# Substitutions in a minibinder against a SnoaL-like protein

The target is a SnoaL-like domain-containing protein from Pseudomonadota.

Target sequence: MNSNSPTTDSEIRHLIDAWRQAVVAKDLERIVSYYADDITAFDAVAALQFKGKEAYRAHWKTCMEFCPGPGIFDFEQLQVVGSGDSAFAHWLAHCGGTDDKGETKACWMRVTAGYQRLGGQWKVVHEHWSAPFDMQSGTALFDLQP

Starting binder sequence: GPPMSSSSRYARRAFKRQAREAARDGKLNREEVRSLLSIALFFFGLFGDAREDLERLADRVAENVDNPEAVRRILDE

A model of the two together, with the target as the first chain:
Amino acid sequence: MNSNSPTTDSEIRHLIDAWRQAVVAKDLERIVSYYADDITAFDAVAALQFKGKEAYRAHWKTCMEFCPGPGIFDFEQLQVVGSGDSAFAHWLAHCGGTDDKGETKACWMRVTAGYQRLGGQWKVVHEHWSAPFDMQSGTALFDLQP
Amino acid sequence: GPPMSSSSRYARRAFKRQAREAARDGKLNREEVRSLLSIALFFFGLFGDAREDLERLADRVAENVDNPEAVRRILDE
């Protein structure tokens, strides 16, 4: 059974790229414009969950306050699954920036996102960010590579 | 003491700014301090040696969340 339509695949890939560009531009309003009002987000940091676009907007704003300069935000291994009015995607995100000595530092994060077509527009209804962690030490592993 | 890197100074300012905002809004508690610390450590763990300084600052703020004047003094340092 084919669970992925070419039209849905293309539309979701376009949305993800537009959202990525909004993050690179640090355009808070454009970033959150892709989110459903009742999004549930599991970010890697801060809280167990963020329920609702306004809570996640506030979290994005706080995170952008901590960014020191030009960012890295590139994706690898993007896969989209879906058809009709539902889809999900997963990828590895290369996240980071440039430090005060001009050196680039970044890590790879796992991202999964769920999408629904609402009112004729695709919206993000779920977003999940993670890194694996070492169970013995309880520490996150930010140095792993694809 | 030794001068902090610009990334470490930036991290401390960003943490302090967010903590002041939360305190002003009556939202600063131990959970919020932990939340801000985890965000700061994520971003500045990528950039080197700010970890212990931020943890110490966050601990001092968390220990004093019920004393607004102490929090203000700590954040104004």
């Amino acid at each position: 059974m084919n669970s992925n339509s070419p039209t849905t695949d293309s539309e979701i890939r376009h949305l993800i790229d537009a959202w990525r560009q909004a993050v690179v531009a640090k355009d808070l309003e454009r970033i959150v414009s892709y989110y459903a009002d009742d999004i549930t987000a599991f970010d890697a940091v801060a809280a167990l969950q963020f329920k609702g676009k306004e809570a996640y907007r506030a979290h994005w704003k706080t995170c952008m306050e901590f960014c020191p300069g030009p960012g890295i935000f590139d994706f690898e291994q993007l896969q989209v699954v879906g058809s009709g009015d539902s889809a999900f995607a997963h990828w590895l995100a290369h996240c980071g920036g440039t430090d005060d000595k001009g050196e680039t530092k970044a890590c790879w994060m796992r991202v999964t996102a769920g999408y629904q077509r609402l009112g004729g527009q695709w919206k993000v209804v779920h977003e999940h960010w993670s890194a694996p962690f070492d169970m013995q030490s309880g520490t996150a592993l930010f140095d792993l590579q694809p | 003491g030794p001068p902090m890197s610009s990334s470490s100074r930036y991290a401390r300012r960003a943490f302090k700014r967010q903590a002041r905002e939360a305190a002003r809004d009556g939202k600063l508690n131990r959970e919020e301090v932990r939340s801000l610390l985890s965000i700061a450590l994520f971003f500045f763990g990528l950039f080197g040696d700010a970890r212990e300084d931020l943890e110490r600052l966050a601990d001092r703020v968390a220990e004093n969340v019920d004393n607004p004047e102490a929090v203000r003094r700590i954040l104004d340092e």

Every structure and outcome here reflects how a prediction model sees the interface, and none is a laboratory measurement.

## Step 1: S5->Y/S6->E/A40->S

With S5->Y/S6->E/A40->S in the starting binder, our first baseline, the modelled interface deteriorates. Binder S6 hydrogen-bonds to target D100, whereas E6 forms a salt bridge with neighbouring K101. Binder S40 still touches target F66, and Y5 finds no steady partner. Elsewhere, binder L46 and F47 lose target C107 and K105, respectively. The new charge pair apparently cannot offset these losses.

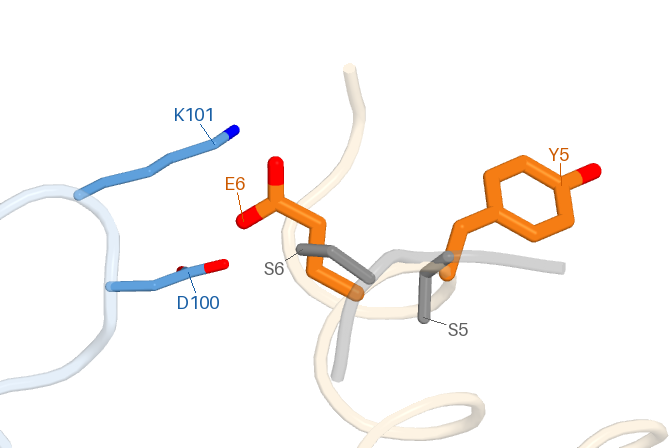
S6->E and S5->Y with target D100 and K101, the old binder laid onto the new pose; old side chains are gray, new ones orange and target residues blue. In every panel, a dashed line is a polar contact in that particular model; the description keeps to bonds found in a majority of the models.

## Step 2: Y10->V/A11->Q/F15->V

Y10->V/A11->Q/F15->V is inferior to the baseline by the score. In the binder's first helix, Y10 originally rests on target P68 and F15 on target F66, which binder A11 only grazes. The variant cannot be placed reliably, so the loss of aromatic packing is only a plausible cause.

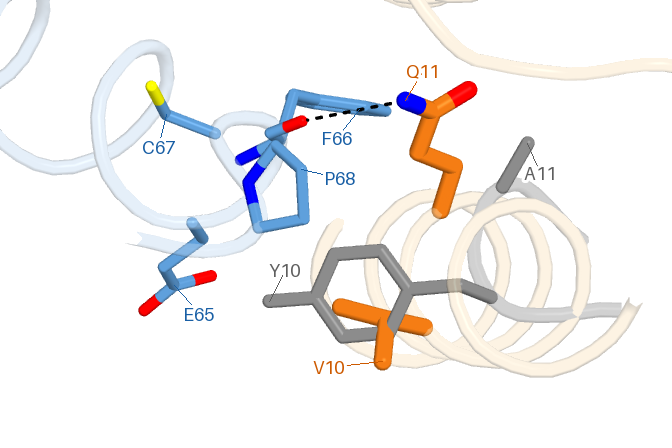
Y10->V and A11->Q with target E65, F66, C67 and P68.

## Step 3: F15->T/G48->Y

The modelled interface deteriorates sharply under F15->T/G48->Y. A small polar side chain replaces the binder ring that meets target F66, and a bulky one replaces a third-helix glycine with no steady target contact. Either might disturb the binder's own packing, but the predicted arrangement is too uncertain to tell.

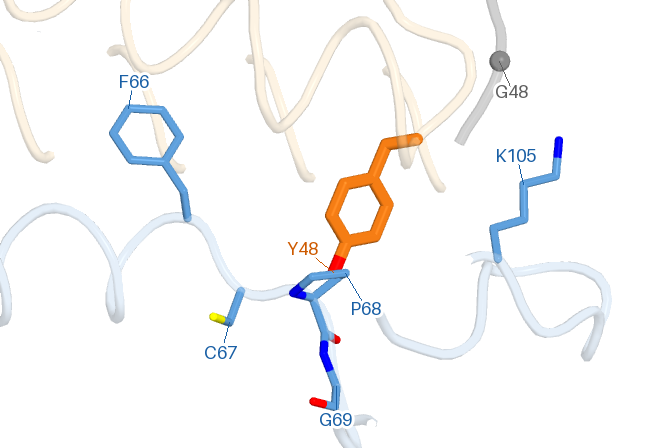
G48->Y, laid onto the baseline pose, with target F66, C67, P68, G69 and K105.

## Step 4: S7->E/R17->N/F47->L

S7->E/R17->N/F47->L is about level with the baseline by the score and is not kept. Binder E7 touches target D99, bringing its negative charge close to both D99 and D100. Binder N17 loses the arginine's glancing contact with target E65, and L47 gives up the phenylalanine's packing on target G97, T98, D99 and K105. This suggests that the contacts of binder F47 are dispensable.

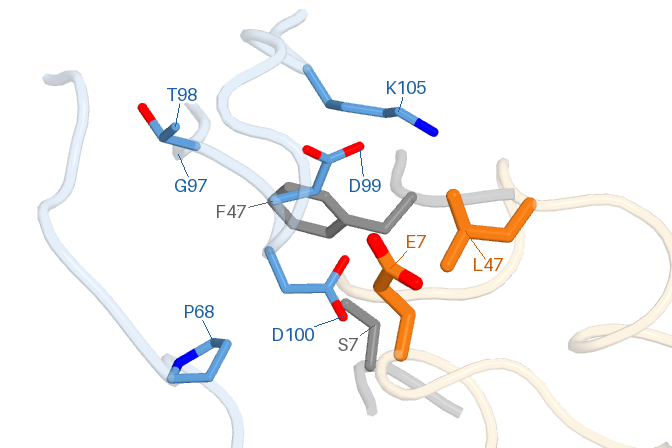
S7->E and F47->L with target G97, T98, D99, D100 and K105.

## Step 5: A14->D/F43->M/L46->Y

After A14->D/F43->M/L46->Y, the modelled interface deteriorates. Binder D14 puts a carboxylate against target F66, probably a poorer neighbour for that ring than alanine. Binder M43 keeps target C63 and F66 but loses C67. Binder position 46 switches from target C107 to F142, and binder F42 also leaves C107.

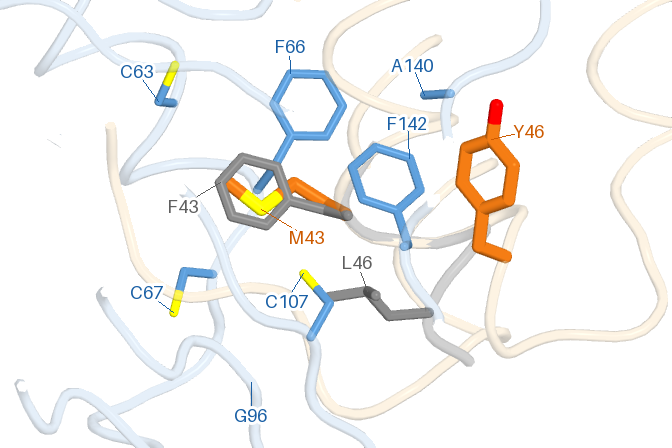
L46->Y and F43->M with target C63, F66, C67, C107 and F142.

## Step 6: S5->Y/R17->H/A40->Y

By the score, S5->Y/R17->H/A40->Y is far inferior to the baseline. Binder S5 and R17 have little contact to lose, but A40, on the second helix, sits directly against target F66. Tyrosine may be too large there, although no trustworthy pose emerges to confirm it.

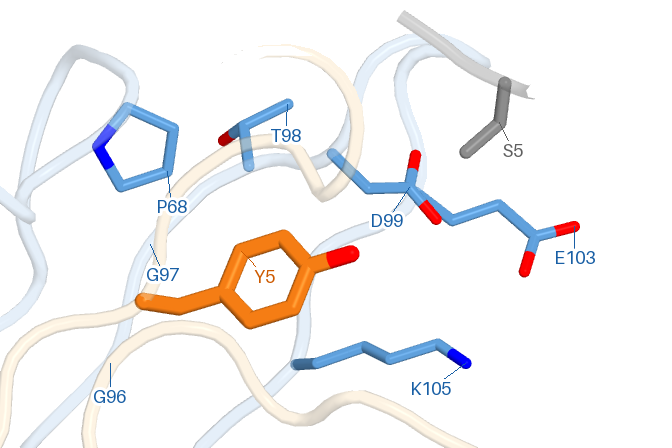
S5->Y, superimposed on the baseline pose, with target P68, G97, T98, D99 and K105.

## Step 7: Y10->Q/R17->W/F43->I

Y10->Q/R17->W/F43->I leaves the score essentially unchanged, and the baseline stays. Binder Q10 gives up the tyrosine's contact with target P68 and merely brushes D100, while W17, like the arginine, only skims target E65. Binder I43 retains target F66 and C67 but not C63. The binder also shifts, and the contacts do not explain why these losses cost so little.

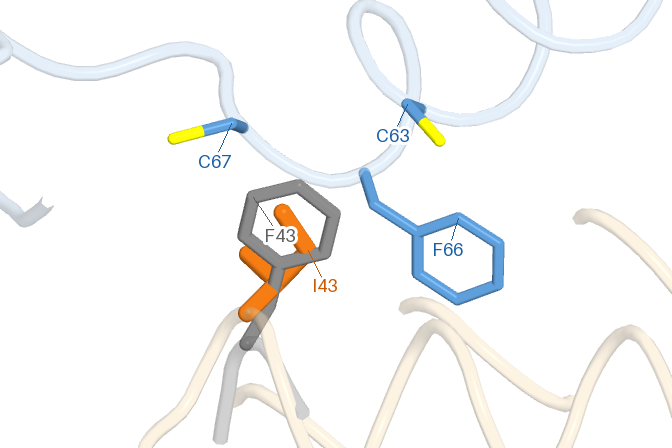
F43->I with target C63, F66 and C67.

## Step 8: Q18->R/I39->F

The modelled interface deteriorates with Q18->R/I39->F. Binder R18 gains a salt bridge to target E65 but loses T62. Binder F39 meets the same target residues as the isoleucine, yet nearby S35 loses its packing on target A46, and binder S38 its hydrogen bond to that residue's backbone. The larger ring may be levering its neighbours away.

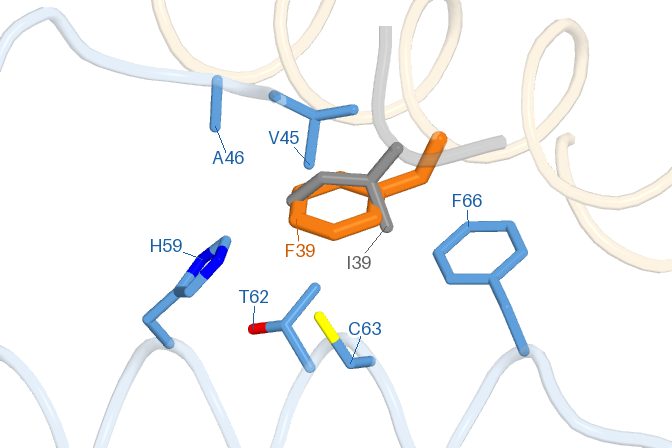
I39->F with target A46, H59, T62, C63 and F66.

## Step 9: S5->W/S6->K/A40->I

S5->W/S6->K/A40->I proves inferior by the score. Binder K6 loses the serine's hydrogen bond to target D100 and, despite its complementary charge, forms no lasting contact. Neither does W5. Binder I40 stays on target F66, but the pose moves and binder Y10 leaves target P68, perhaps because isoleucine needs more room than alanine.

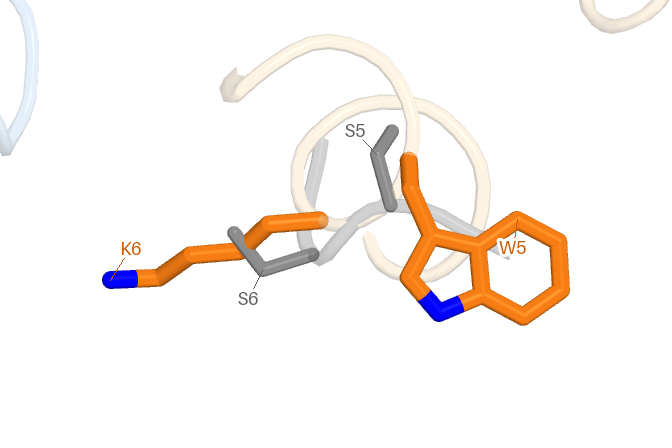
S6->K and S5->W, the old binder laid onto the new pose, with no target residue near enough to draw.

## Step 10: S35->Y/L46->F

With S35->Y/L46->F, the modelled interface improves, and this design becomes the baseline. Binder S35 touches only target A46, whereas Y35 also reaches F50, H59 and T62 and hydrogen-bonds to H59. Tyrosine seems suited to this mixed patch, offering a ring for packing and a hydroxyl for a polar partner.

In the binder's loop, position 46 trades target C107 for aromatic F142, and binder F42 loses C107 as well. Y35 shows the broader gain in contact, but neither substitution is tested alone.

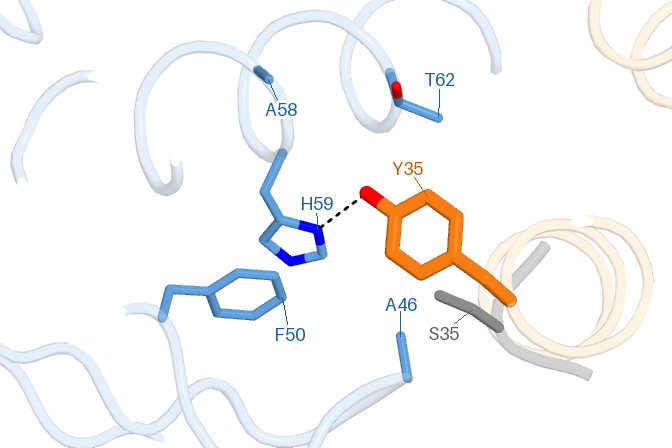
S35->Y with target A46, F50, A58, H59 and T62.

## Step 11: Y10->R/F44->K/F46->L

Against the new baseline, Y10->R/F44->K/F46->L is inferior by the score. Binder R10 keeps target P68 and adds a salt bridge to D100. However, binder K44 abandons the phenylalanine's contact with target F66, and L46 returns from target F142 to C107. The lost aromatic packing seems to outweigh the added charge pair.

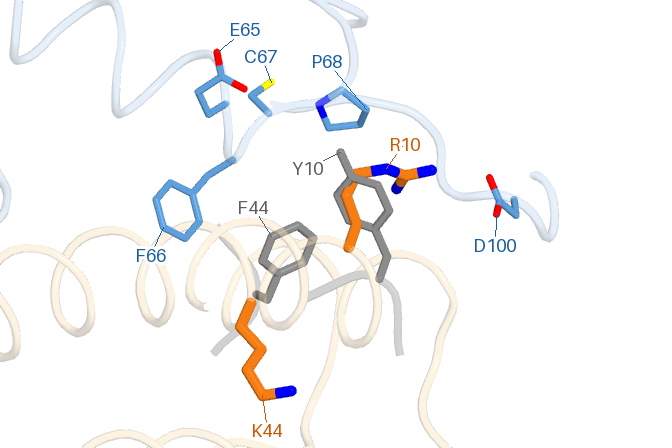
Y10->R and F44->K with target F66, P68 and D100.

## Step 12: S6->H/Q18->D

S6->H/Q18->D makes the modelled interface deteriorate. Binder H6 touches target D100 without the serine's hydrogen bond. Where binder Q18 lies against target E65 and F66, the shorter D18 loses that packing and sets a negative charge near E65. Repulsion and the missing hydrogen bond may both contribute.

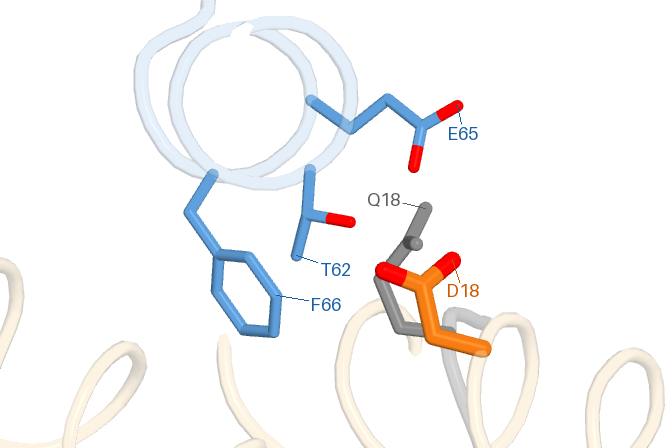
Q18->D with target T62, E65 and F66.

## Step 13: I39->Y/F47->Q

The design carrying I39->Y/F47->Q is far inferior by the score. Binder Y39 gains a hydrogen bond to target H59, but the pose changes: binder Y35 stops packing against H59, and S38 loses its bond to the backbone of target A46. In the binder's loop, Q47 lets go of target K105 and F46 of target F142. The tyrosines at 35 and 39, a helical turn apart, may compete for the same space.

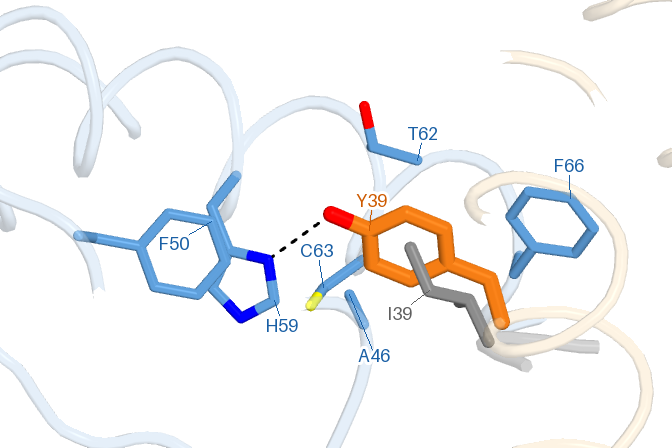
I39->Y with target A46, F50, H59, T62, C63 and F66.

## Step 14: A14->V/A40->F

Under A14->V/A40->F, the modelled interface deteriorates. Both binder positions stay against target F66, and V14 also reaches E65. Binder R17, however, loses the hydrogen bond it makes to the backbone of target E65 in the current baseline. The alanines may allow a closer fit around F66 than larger hydrophobic residues do.

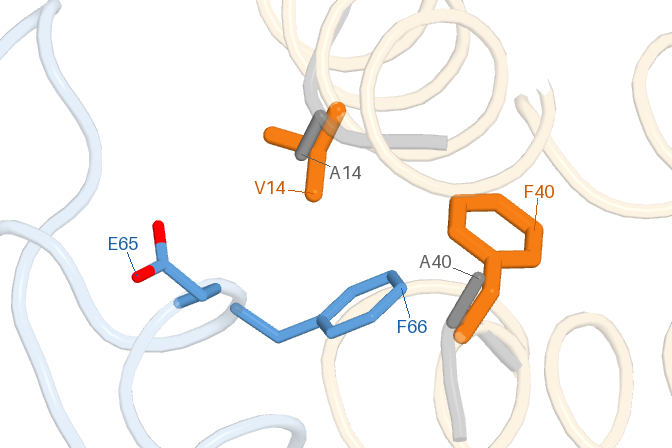
A14->V and A40->F with target E65 and F66.

## Step 15: S6->A/A40->I

S6->A/A40->I brings a large deterioration in the modelled interface. Binder A6 has no hydroxyl to offer target D100, I40 adds bulk against target F66, and binder R17 again loses its backbone partner. Binder S7 and Q18 gain hydrogen bonds to target D100 and E65, respectively, so the contacts alone do not explain the size of the decline.

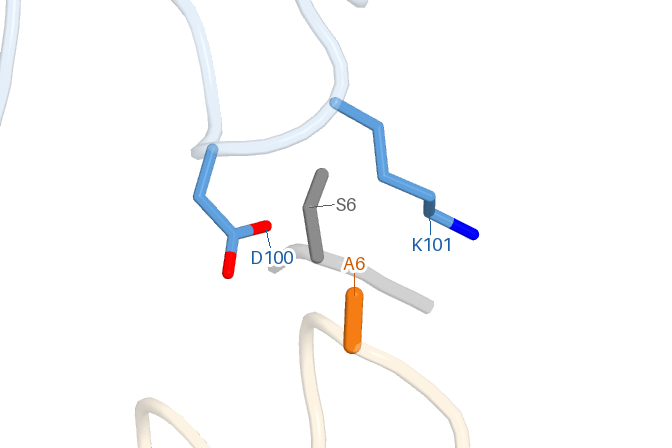
S6->A with target D100 and K101.

## Step 16: Q18->W/I39->W/F46->I

Q18->W/I39->W/F46->I comes out far inferior by the score. In the baseline, binder Q18 and I39 both lie against the target helix bearing F66, while binder F46 meets target F142. The variant has no dependable placement, so crowding of that helix by the tryptophans remains an inference.

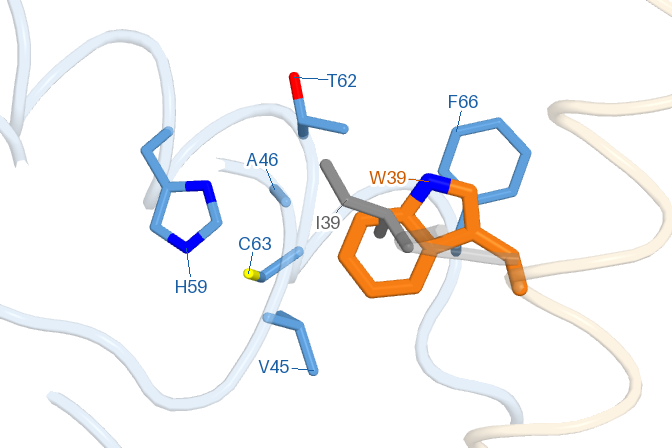
I39->W with target V45, A46, H59, T62, C63 and F66.

## Step 17: A40->L/F42->M

The modelled interface deteriorates greatly with A40->L/F42->M. Binder F42 spans target V45, M109 and F142, whereas M42 reaches only V45, suggesting that a broad ring covers this hydrophobic patch better than a flexible chain. Binder L40 still meets target F66, and its bulk may share the blame. Binder R17 and S38 also lose their hydrogen bonds to the target backbone.

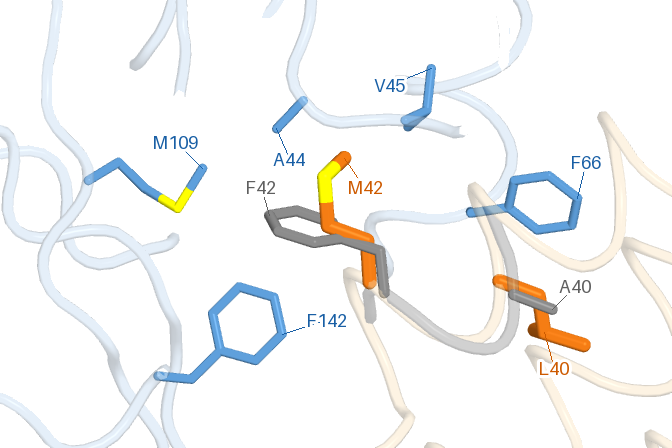
F42->M and A40->L with target V45, F66, M109 and F142.

## Step 18: R17->I/F46->L/F47->H

By the score, R17->I/F46->L/F47->H is inferior to the baseline. Binder I17 cannot reproduce the arginine's hydrogen bond to the backbone of target E65, while L46 and H47 lose target F142 and K105, respectively. None of the new side chains finds a steady partner, which plausibly accounts for the result.

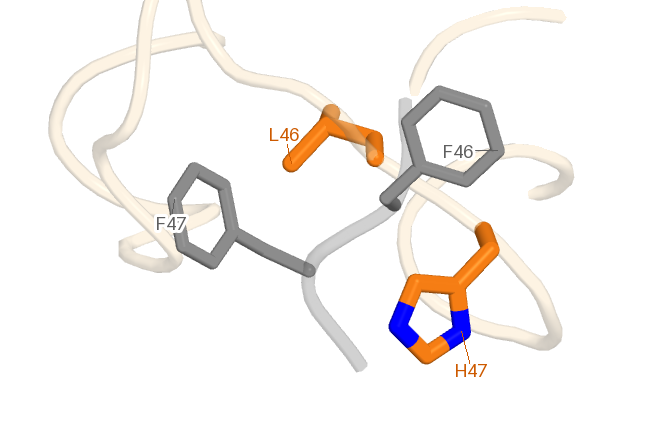
F47->H and F46->L, the old binder overlaid on the new pose, with no target residue close enough to show.

## Step 19: Q18->L/I39->T/F47->M

Q18->L/I39->T/F47->M is superior by the score, and all three substitutions are kept. Binder L18 retains target E65 and F66 and adds T62. The smaller binder T39 keeps target T62, C63 and F66 but releases H59, while M47 loses target K105. Nearby, binder R34 gains target A46 and Y35 gains target V45, which binder F42 leaves. Leucine may supply better nonpolar packing and threonine more room for Y35, but their effects cannot be separated.

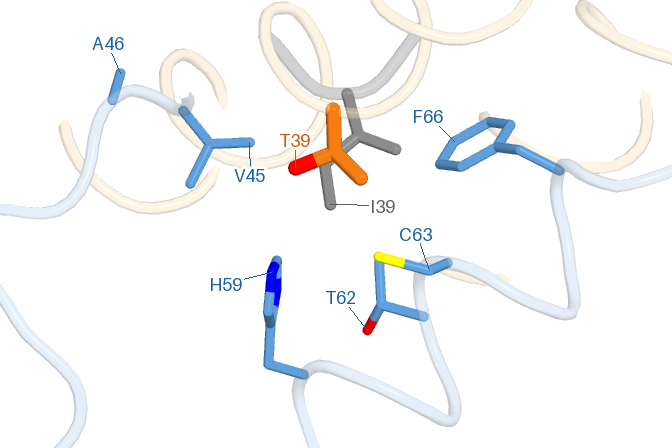
I39->T with target V45, A46, H59, T62, C63 and F66.

## What the target wants from a binder

The best design overall carries Q18->L/S35->Y/I39->T/L46->F/F47->M. It is far superior to the start by the score, and its interface is predicted with confidence.

Final binder sequence: GPPMSSSSRYARRAFKRLAREAARDGKLNREEVRYLLSTALFFFGFMGDAREDLERLADRVAENVDNPEAVRRILDE

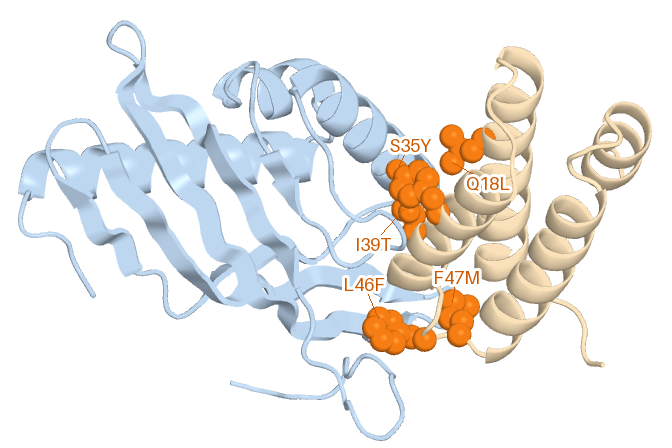
The whole final complex, with the target pale blue, the binder pale orange and the side chains that differ from the start as orange spheres.

The predictions favor a snug, mostly nonpolar enclosure of target F66, built from binder Y10, A14, F15, L18, T39, A40, F43 and F44. They point to rings at binder positions 15 and 44, alanine at 14 and 40, leucine at 18 and a compact side chain at 39. Because substitutions always come in groups, each preference is an inference.

Around this centre, the favored binder has Y35 against target V45, F50, H59 and T62, and F42 against target M109 and F142. Small polar side chains supply hydrogen bonds, from binder S6 to target D100 and from binder S38 to the backbone of target A46. The binder's loop looks less constrained: F46 ends up on target K105 instead of F142, and position 47 needs no steady contact.

The predictions disfavor designs that put an aromatic residue at binder position 39, replace S6 or A40, remove the ring at 15, 42 or 44, or place aspartate at 14 or 18. Salt bridges appear in the final model, from binder R17 and E21 to target E65 and K61, respectively, but designs that gain one while losing established packing or hydrogen bonds are predicted to fare worse.